# Shaping a minibinder for an ATP-grasp domain protein

The target is an ATP-grasp domain-containing protein from the bacterial candidate phyla, and the sequence used may be a single domain of it. Its binding site is a hydrophobic patch of strands and loops, bordered by a helix bearing acidic side chains.

Target sequence: MLSFKETNALLIKYNLPVAKTILLAGVNLIEGELEKATEQVGFPLVLKVFSTNVLHRTEKNLLKTNIQNEKEAQQAFSEFILKSKNDKGFEGILVQEQLQGLELFCGLKQDQVFGSIIMFGLGGIFVEALNDIAFGICPLTPKEAKEMITSLKGKKVLGGFRNQPKVDLNVLALLLRQISILGAKNPQIKEVDFNPIIAKGKTIKIADVKILK

Starting binder, 63 residues in three helices: MSAEDKAGERERRAYIRRLRKRFPKSPVLMRFIDRLDAIEKPTAEEAGETMAKYDKILALAGQ

A model of the two together, with the target as the first chain:
Amino acid sequence: MLSFKETNALLIKYNLPVAKTILLAGVNLIEGELEKATEQVGFPLVLKVFSTNVLHRTEKNLLKTNIQNEKEAQQAFSEFILKSKNDKGFEGILVQEQLQGLELFCGLKQDQVFGSIIMFGLGGIFVEALNDIAFGICPLTPKEAKEMITSLKGKKVLGGFRNQPKVDLNVLALLLRQISILGAKNPQIKEVDFNPIIAKGKTIKIADVKILK
Amino acid sequence: MSAEDKAGERERRAYIRRLRKRFPKSPVLMRFIDRLDAIEKPTAEEAGETMAKYDKILALAGQ
């Protein structure tokens, strides 16, 4: 798995919208720097461990959401340092803005027959129980990005079905195209997992990404 | 090319023809079909594996 620095460099290069995130690492893994980071990010916020050895933070209790104040942040920070003392892949603790919106996922995978494949969906039961995944070949044209979105069986959820936030489909299509350009230009990357992507109106940001070489 | 390879190629060509009839107005799916079509003279095993791979993609997409 790529390091945080390597991952962040790719996200910047392709102008991908990411949740505001500050990594506290090495000599900066102290309460004074945490306080600076929480002031920059603002509450509510998320703390999470970044480690090249950790794929599933929730199952390992390495993620704390909806942190409302500095006391809660300091408590989670101290807990995560302690839990990570024996993790050789540990890079630090991420301080990240708490995003509101509909959770989406997007994936990239290198295939010998099809080349760089992009996958997109709503996540949860739509993927696991209903097989509601849109597939495309990188890079996407504007028409192809729109087709991937509208091909989802659950596409009504994107329009604000019941209490779900409405998503701007033009902004979403532009994001899918930009992700597909990253996939097309980086065939050496075997897999990328953008999960979750948080979408509300025109605000669509990547909250987590894992890149496998 | 063995008799098995020739039979596999006939099956793959028929499969591709059925896909093009099924999805004639989908530029996304047509690009996948074009990549399948572009495989030059596959063995019977390669033909089977590529058809199975696309069947799995279609299944995950609810097709």
């Amino acid at each position: 798995m790529l390091s945080f620095k390597e991952t962040n460099a790719l996200l910047i290069k392709y102008n991908l919208p990411v949740a505001k995130t500050i990594l506290l690492a090495g000599v900066n893994l102290i309460e004074g720097e945490l306080e600076k980071a929480t002031e920059q990010v603002g509450f509510p916020l998320v703390l999470k461990v970044f480690s090249t050895n950790v794929l599933h933070r929730t199952e390992k209790n390495l993620l704390k959401t909806n942190i409302q104040n500095e006391k809660e942040a300091q408590q989670a920070f101290s807990e995560f340092i302690l839990k990570s003392k024996n993790d050789k892949g540990f890079e630090g603790i991420l301080v990240q803005e708490q995003l509101q919106g509909l959770e989406l996922f997007c994936g990239l995978k290198q295939d010998q027959v099809f080349g760089s494949i992009i996958m997109f969906g709503l996540g949860g039961i739509f993927v696991e129980a209903l097989n509601d995944i849109a597939f495309g070949i990188c890079p996407l044209t504007p028409k192809e990005a729109k087709e991937m979105i509208t091909s989802l069986k659950g596409k009504k959820v994107l329009g604000g079905f019941r209490n779900q936030p409405k998503v701007d489909l033009n902004v979403l299509a532009l994001l899918l195209r930009q992700i597909s350009i990253l996939g097309a230009k980086n065939p050496q990357i075997k897999e990328v997992d953008f999960n979750p992507i948080i979408a509300k109106g025109k605000t669509i940001k990547i909250a987590d990404v894992k890149i496998l070489k | 090319m063995s008799a098995e390879d020739k039979a596999g190629e006939r099956e793959r060509r028929a499969y591709i023809r059925r896909l093009r009839k099924r999805f004639p107005k989908s530029p996304v799916l047509m690009r996948f079909i074009d990549r399948l079509d572009a495989i030059e003279k596959p063995t019977a095993e390669e033909a089977g594996e590529t058809m199975a791979k696309y069947d799995k993609i279609l299944a995950l997409a609810g097709q």

Everything said here about structures, binding and outcomes comes from computational prediction, with nothing measured.

Binder helices 2 and 3 cover the target's Phe114, Phe135 and Ile137, and the start of helix 2 meets the target's Glu144 and Glu147. Each candidate is made from, and compared with, the best design so far, called the parent.

## Helix 2 beside the target's Phe114, and the outer surface

The first candidate is M30Q + R35K + K41N. Binder Arg35 lies against target Phe114 and Ile137 and hydrogen-bonds to the former's backbone, while Met30 and Lys41 make no lasting contact. It outperforms the starting design in silico and becomes the parent. Lys35 keeps the nonpolar contacts without the hydrogen bond, and Gln30 and Asn41 stay off the interface. This comparison alone cannot credit any one edit.

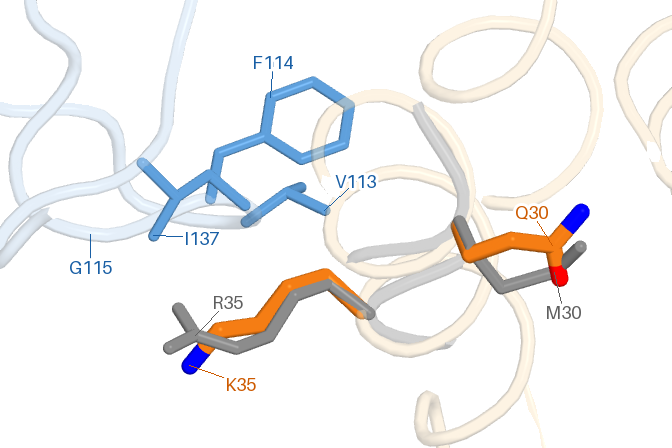
R35K and M30Q with target Val113, Phe114 and Ile137, showing old side chains in gray, new ones in orange and target residues in blue. Dashes in these pictures mark polar contacts in a single prediction; the text counts only contacts that most of the models share.

Next, K35R reverses only the edit at position 35, where lysine rests against target Phe114 and Ile137. The candidate underperforms in silico, so Lys35 stays. Arginine regains its backbone hydrogen bond, which shows that an extra bond need not help. Perhaps removing water from its larger charged group costs more than the bond returns.

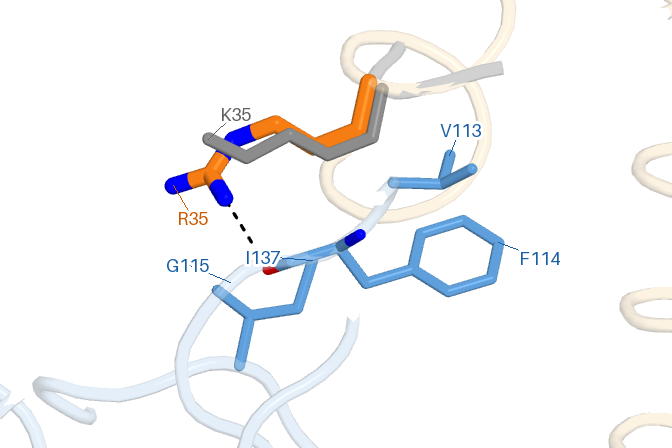
K35R beside target Val113, Phe114 and Ile137.

A7K + N41E + E45K changes binder residues that have no steady partner on the target. In silico it underperforms by a wide margin and is dropped. The new side chains also stay clear, yet binder Gly62 loses its backbone hydrogen bond to target Asn131. Direct contacts do not explain so large an effect.

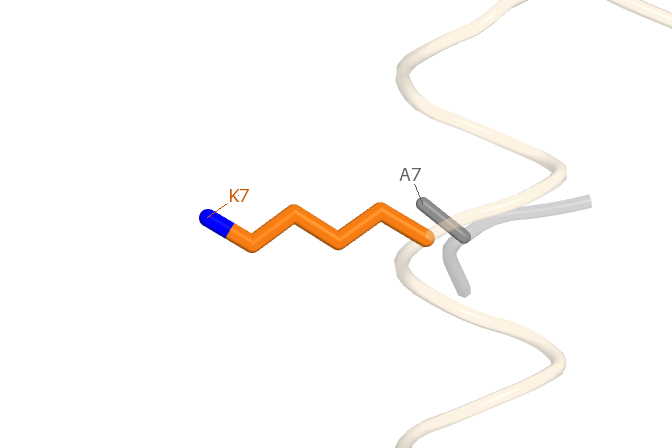
A7K, with no target residue near enough to draw.

## Helix 3 and the binder's tail

K53R replaces a binder lysine that forms a salt bridge with target Asp111 and leans on target Phe114. It underperforms in silico, and the parent stands. Arg53 preserves both interactions and also reaches target Val113, so the contacts offer no clear reason.

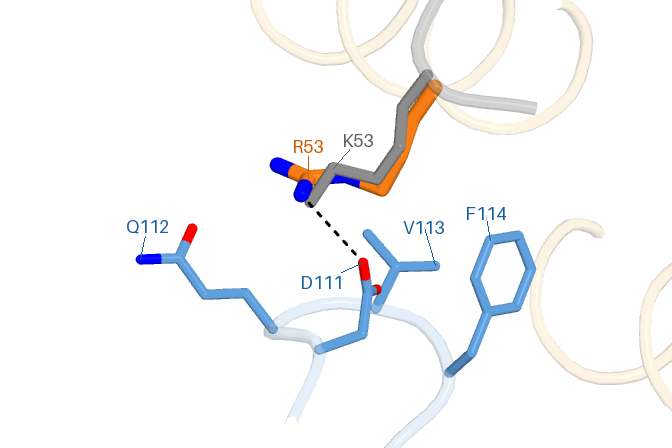
K53R with target Asp111, Val113 and Phe114.

In the tail, G62A alters a glycine whose backbone hydrogen-bonds to target Asn131 and Lys153. This candidate heavily underperforms in silico and is set aside. Ala62 loses those bonds and only grazes target Lys153. Binder Ala61 also leaves target Phe135, and binder Phe32 leaves target Ile117. The added methyl group may reposition the tail and disturb nearby packing.

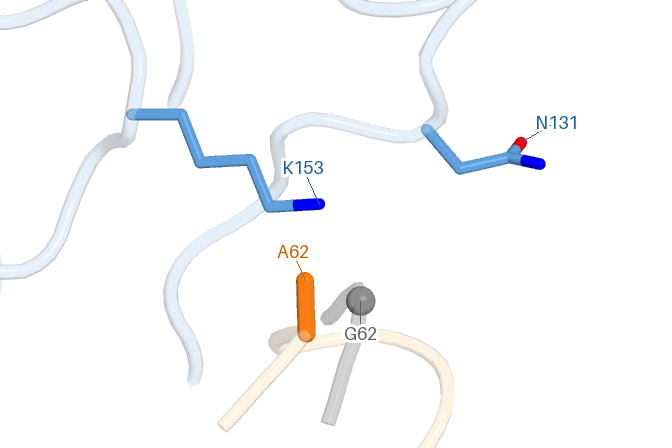
G62A near target Asn131 and Lys153.

## The margins of the interface

L29W enlarges a helix 2 leucine that only brushes target Glu147. The result outperforms the parent in silico, and Trp29 is carried forward. Its ring reaches target Phe135, plausibly covering more of the hydrophobic patch. The gain comes even though binder Gly62 loses its bond to target Asn131.

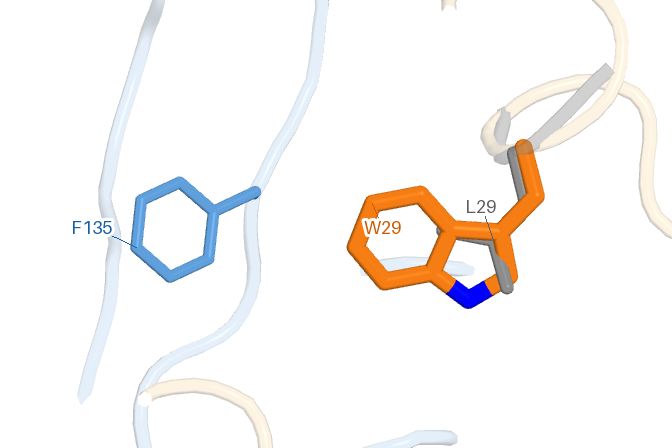
L29W beside target Phe135.

E45K now appears alone, reversing the charge of a helix 3 glutamate with no lasting target contact. It underperforms greatly in silico, so Glu45 remains. Lys45 finds no partner either, but the binder loses contacts across the site: Pro27 with target Glu147, Thr50 with target Val113, and the Lys53 salt bridge to target Asp111. An indirect effect on how the binder sits seems likely, and it may also have contributed to the result for A7K + N41E + E45K.

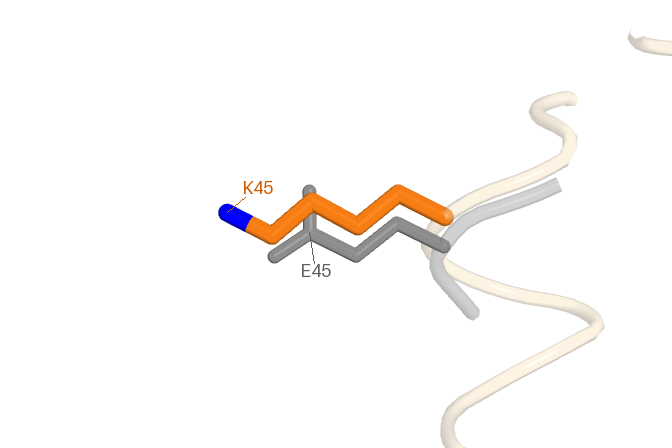
E45K, with the old binder overlaid on the new pose and no target residue near enough to draw.

## Around the aromatic patch

P27Y + F32L + A61Q spans the site. Binder Pro27 touches target Glu147, binder Ala61 touches target Phe135, and binder Phe32 nestles among target Phe114, Ile117, Phe135, Gly136 and Ile137. The combination strongly underperforms in silico and is discarded. Tyr27 hydrogen-bonds to target Lys143 and, through its backbone, to target Glu147. Gln61 still meets target Phe135, but Leu32 reaches only target Phe114 and Ile137, and binder Trp29 and Leu36 lose their aromatic partners. Poorer coverage of the patch is a possible cause, though no single edit can be blamed.

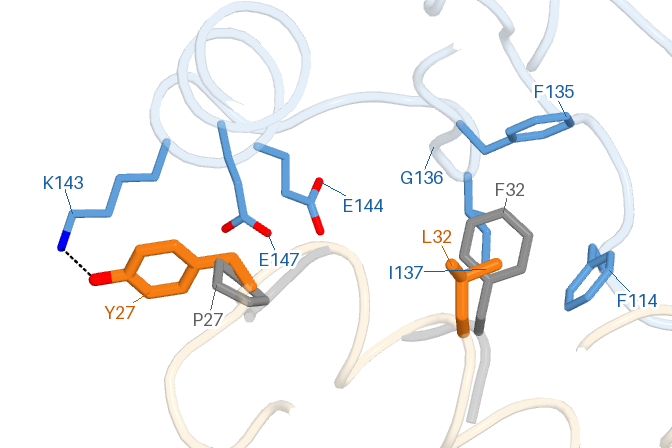
F32L and P27Y with target Phe114, Phe135, Ile137, Lys143 and Glu147.

Y54M exchanges a helix 3 tyrosine that sits against target Phe114. In silico this candidate outperforms the parent and takes its place. Met54 touches the same ring, while binder Trp29 loses contact with target Phe135. A flexible, nonpolar side chain may fit here more comfortably, although the contacts alone do not establish that.

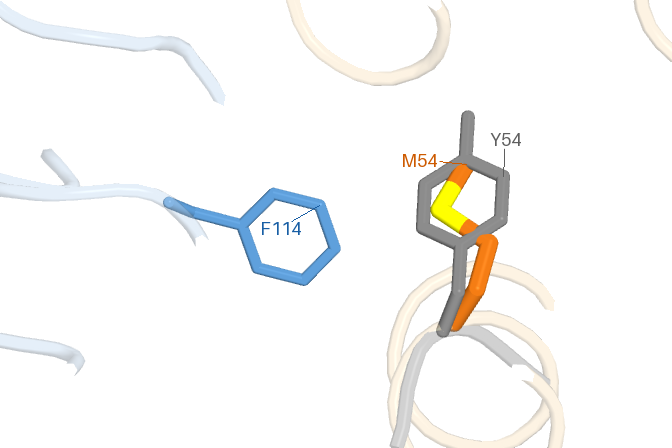
Y54M against target Phe114.

P24K + K35R + A61S edits a loop proline with no steady contact, the lysine over target Phe114 and Ile137, and the alanine on target Phe135. It roughly matches the parent in silico and is not adopted. Lys24 stays free, Arg35 bonds to the backbone of target Phe114 again, and Ser61 adds a bond to the backbone of target Ile133. Since K35R alone underperforms in an earlier parent, the other edits or the changed background may offset its cost.

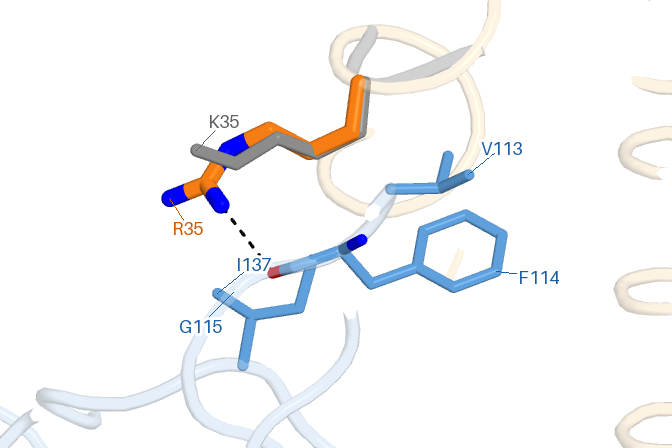
K35R with target Val113, Phe114 and Ile137.

## Helix 2 at the acidic edge

R31E reverses the charge of a binder arginine that forms a salt bridge with target Glu144 and hydrogen-bonds to the backbone of target Ile137, Cys138 and Pro139. The candidate underperforms in silico, and Arg31 is retained. Glu31 still touches target Ile137, but it cannot donate those bonds and puts negative charge near target Glu144. Both changes probably count against it.

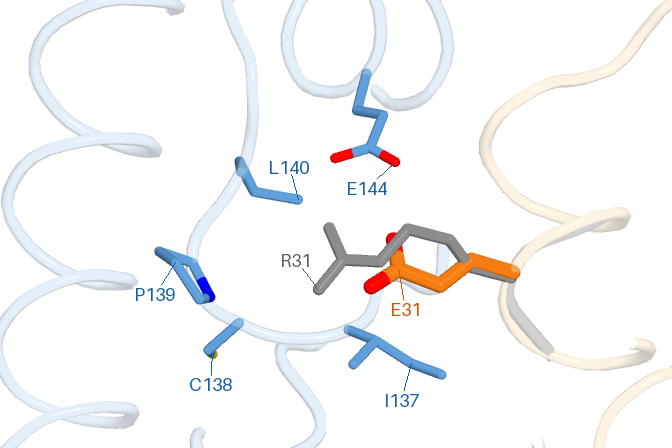
R31E among target Ile137, Cys138, Pro139 and Glu144.

V28Y replaces a valine that lies against target Glu144 and Glu147 and bonds to the latter through its backbone. It underperforms sharply in silico, leaving the parent unchanged. Tyr28 instead contacts target Phe135 and hydrogen-bonds to its backbone. Binder Ser26 loses its bond to target Glu147, and binder Pro27 parts from target Lys143 and Glu144. The bulky ring probably pries this end of helix 2 off the target's helix.

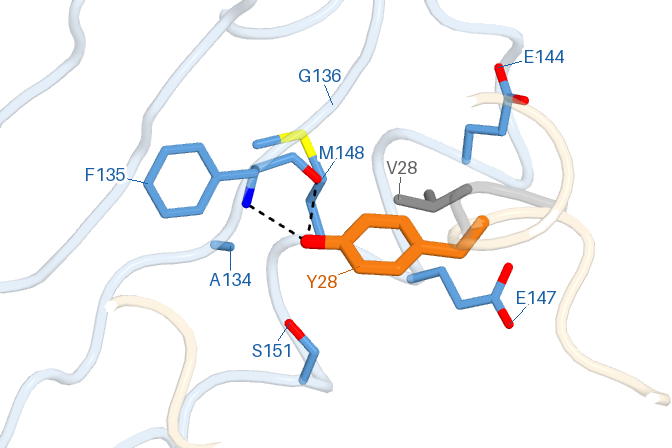
V28Y with target Phe135, Glu144, Glu147 and Met148.

V28A + R31A + I57V shortens that same valine and arginine, along with an isoleucine touching target Phe114 and Phe135. This set underperforms in silico and is not kept. Ala28 holds on to target Glu147 but not Glu144, Ala31 retains only a nonpolar contact with target Ile137, and Val57 no longer reaches target Phe114. Lost packing and lost polar bonds could both contribute.

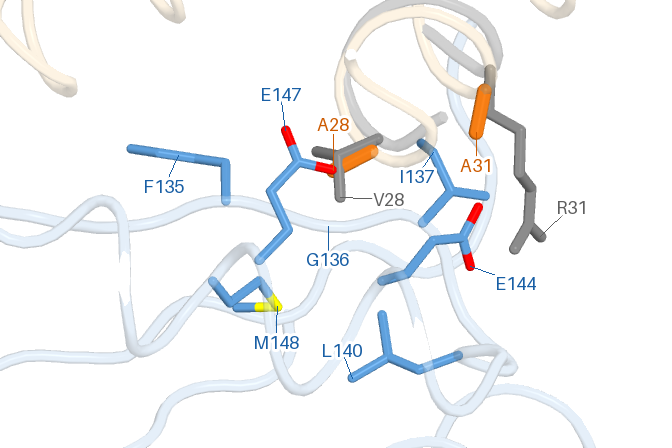
R31A and V28A with target Ile137, Glu144 and Glu147.

## The central strands and the neighboring loop

F32L, now alone, trims the binder ring that spans the patch from target Phe114 to Phe135. In silico it performs about as well as the parent, which keeps Phe32. Leu32 gives up target Ile117 and Gly136 but retains target Phe114, Phe135 and Ile137, apparently enough. The large drop with P27Y + F32L + A61Q therefore more likely reflects the other edits or their combination, though that parent differs at position 54.

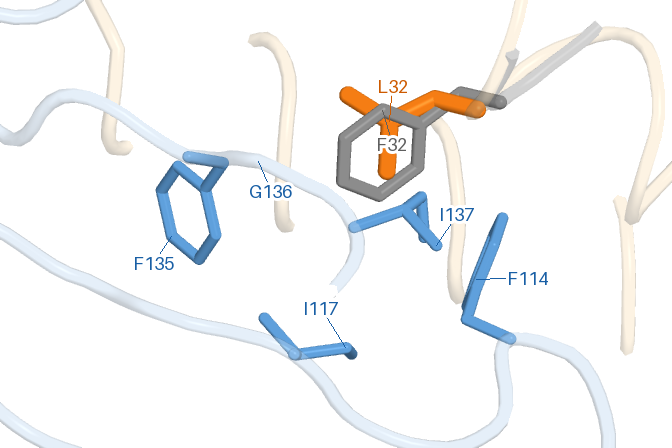
F32L among target Phe114, Ile117, Phe135, Gly136 and Ile137.

G62Q changes the tail glycine, which in this parent has a backbone hydrogen bond to target Asn131. The candidate comes out about level in silico, and Gly62 stays. Gln62 hydrogen-bonds to the backbone of target Leu130 and Asn131 and lies along target Lys153, while binder Leu60 loses a backbone bond to target Ile133. Glycine thus seems dispensable, perhaps because glutamine supplies replacement bonds that alanine cannot.

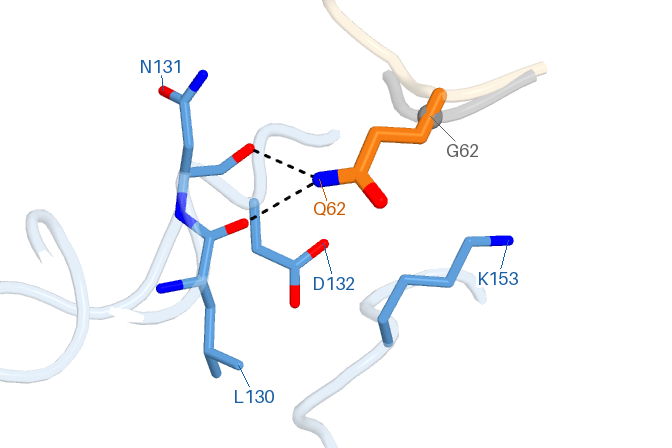
G62Q with target Leu130, Asn131, Asp132 and Lys153.

## The whole interface

The best design is the Y54M candidate, which carries L29W + M30Q + R35K + K41N + Y54M. It far outperforms the starting design in silico, and its interface is predicted with confidence.

Final sequence: MSAEDKAGERERRAYIRRLRKRFPKSPVWQRFIDKLDAIENPTAEEAGETMAKMDKILALAGQ

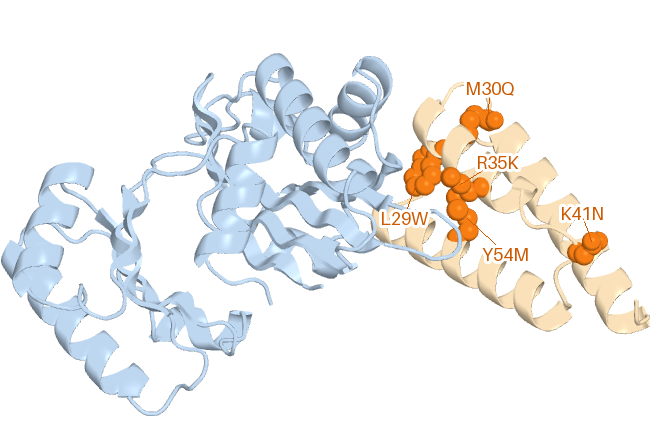
The final complex, with the target pale blue, the binder pale orange and side chains that differ from the start as orange spheres.

The predictions favor a nonpolar face over target Phe114, Phe135 and Ile137, built from binder Phe32, Leu36, Met54, Ile57, Leu60 and Ala61. Binder position 32 accepts phenylalanine or leucine, position 54 prefers methionine to tyrosine, and position 29 prefers tryptophan to leucine, although that tryptophan has no steady contact in the final model.

Around that face, they favor lysine over arginine at binder positions 35 and 53, with the latter paired to target Asp111. At the acidic edge they favor binder Arg31, which engages target Glu144 and the nearby backbone, and a compact Val28 that lets Ser26 and Pro27 stay against the target's helix. The tail does best with glycine or glutamine at position 62, either of which can bond to the target's loop.

The predictions argue against glutamate at binder position 31, a bulky tyrosine at 28, alanine at 62 and lysine at 45, even though position 45 has no steady contact with the target.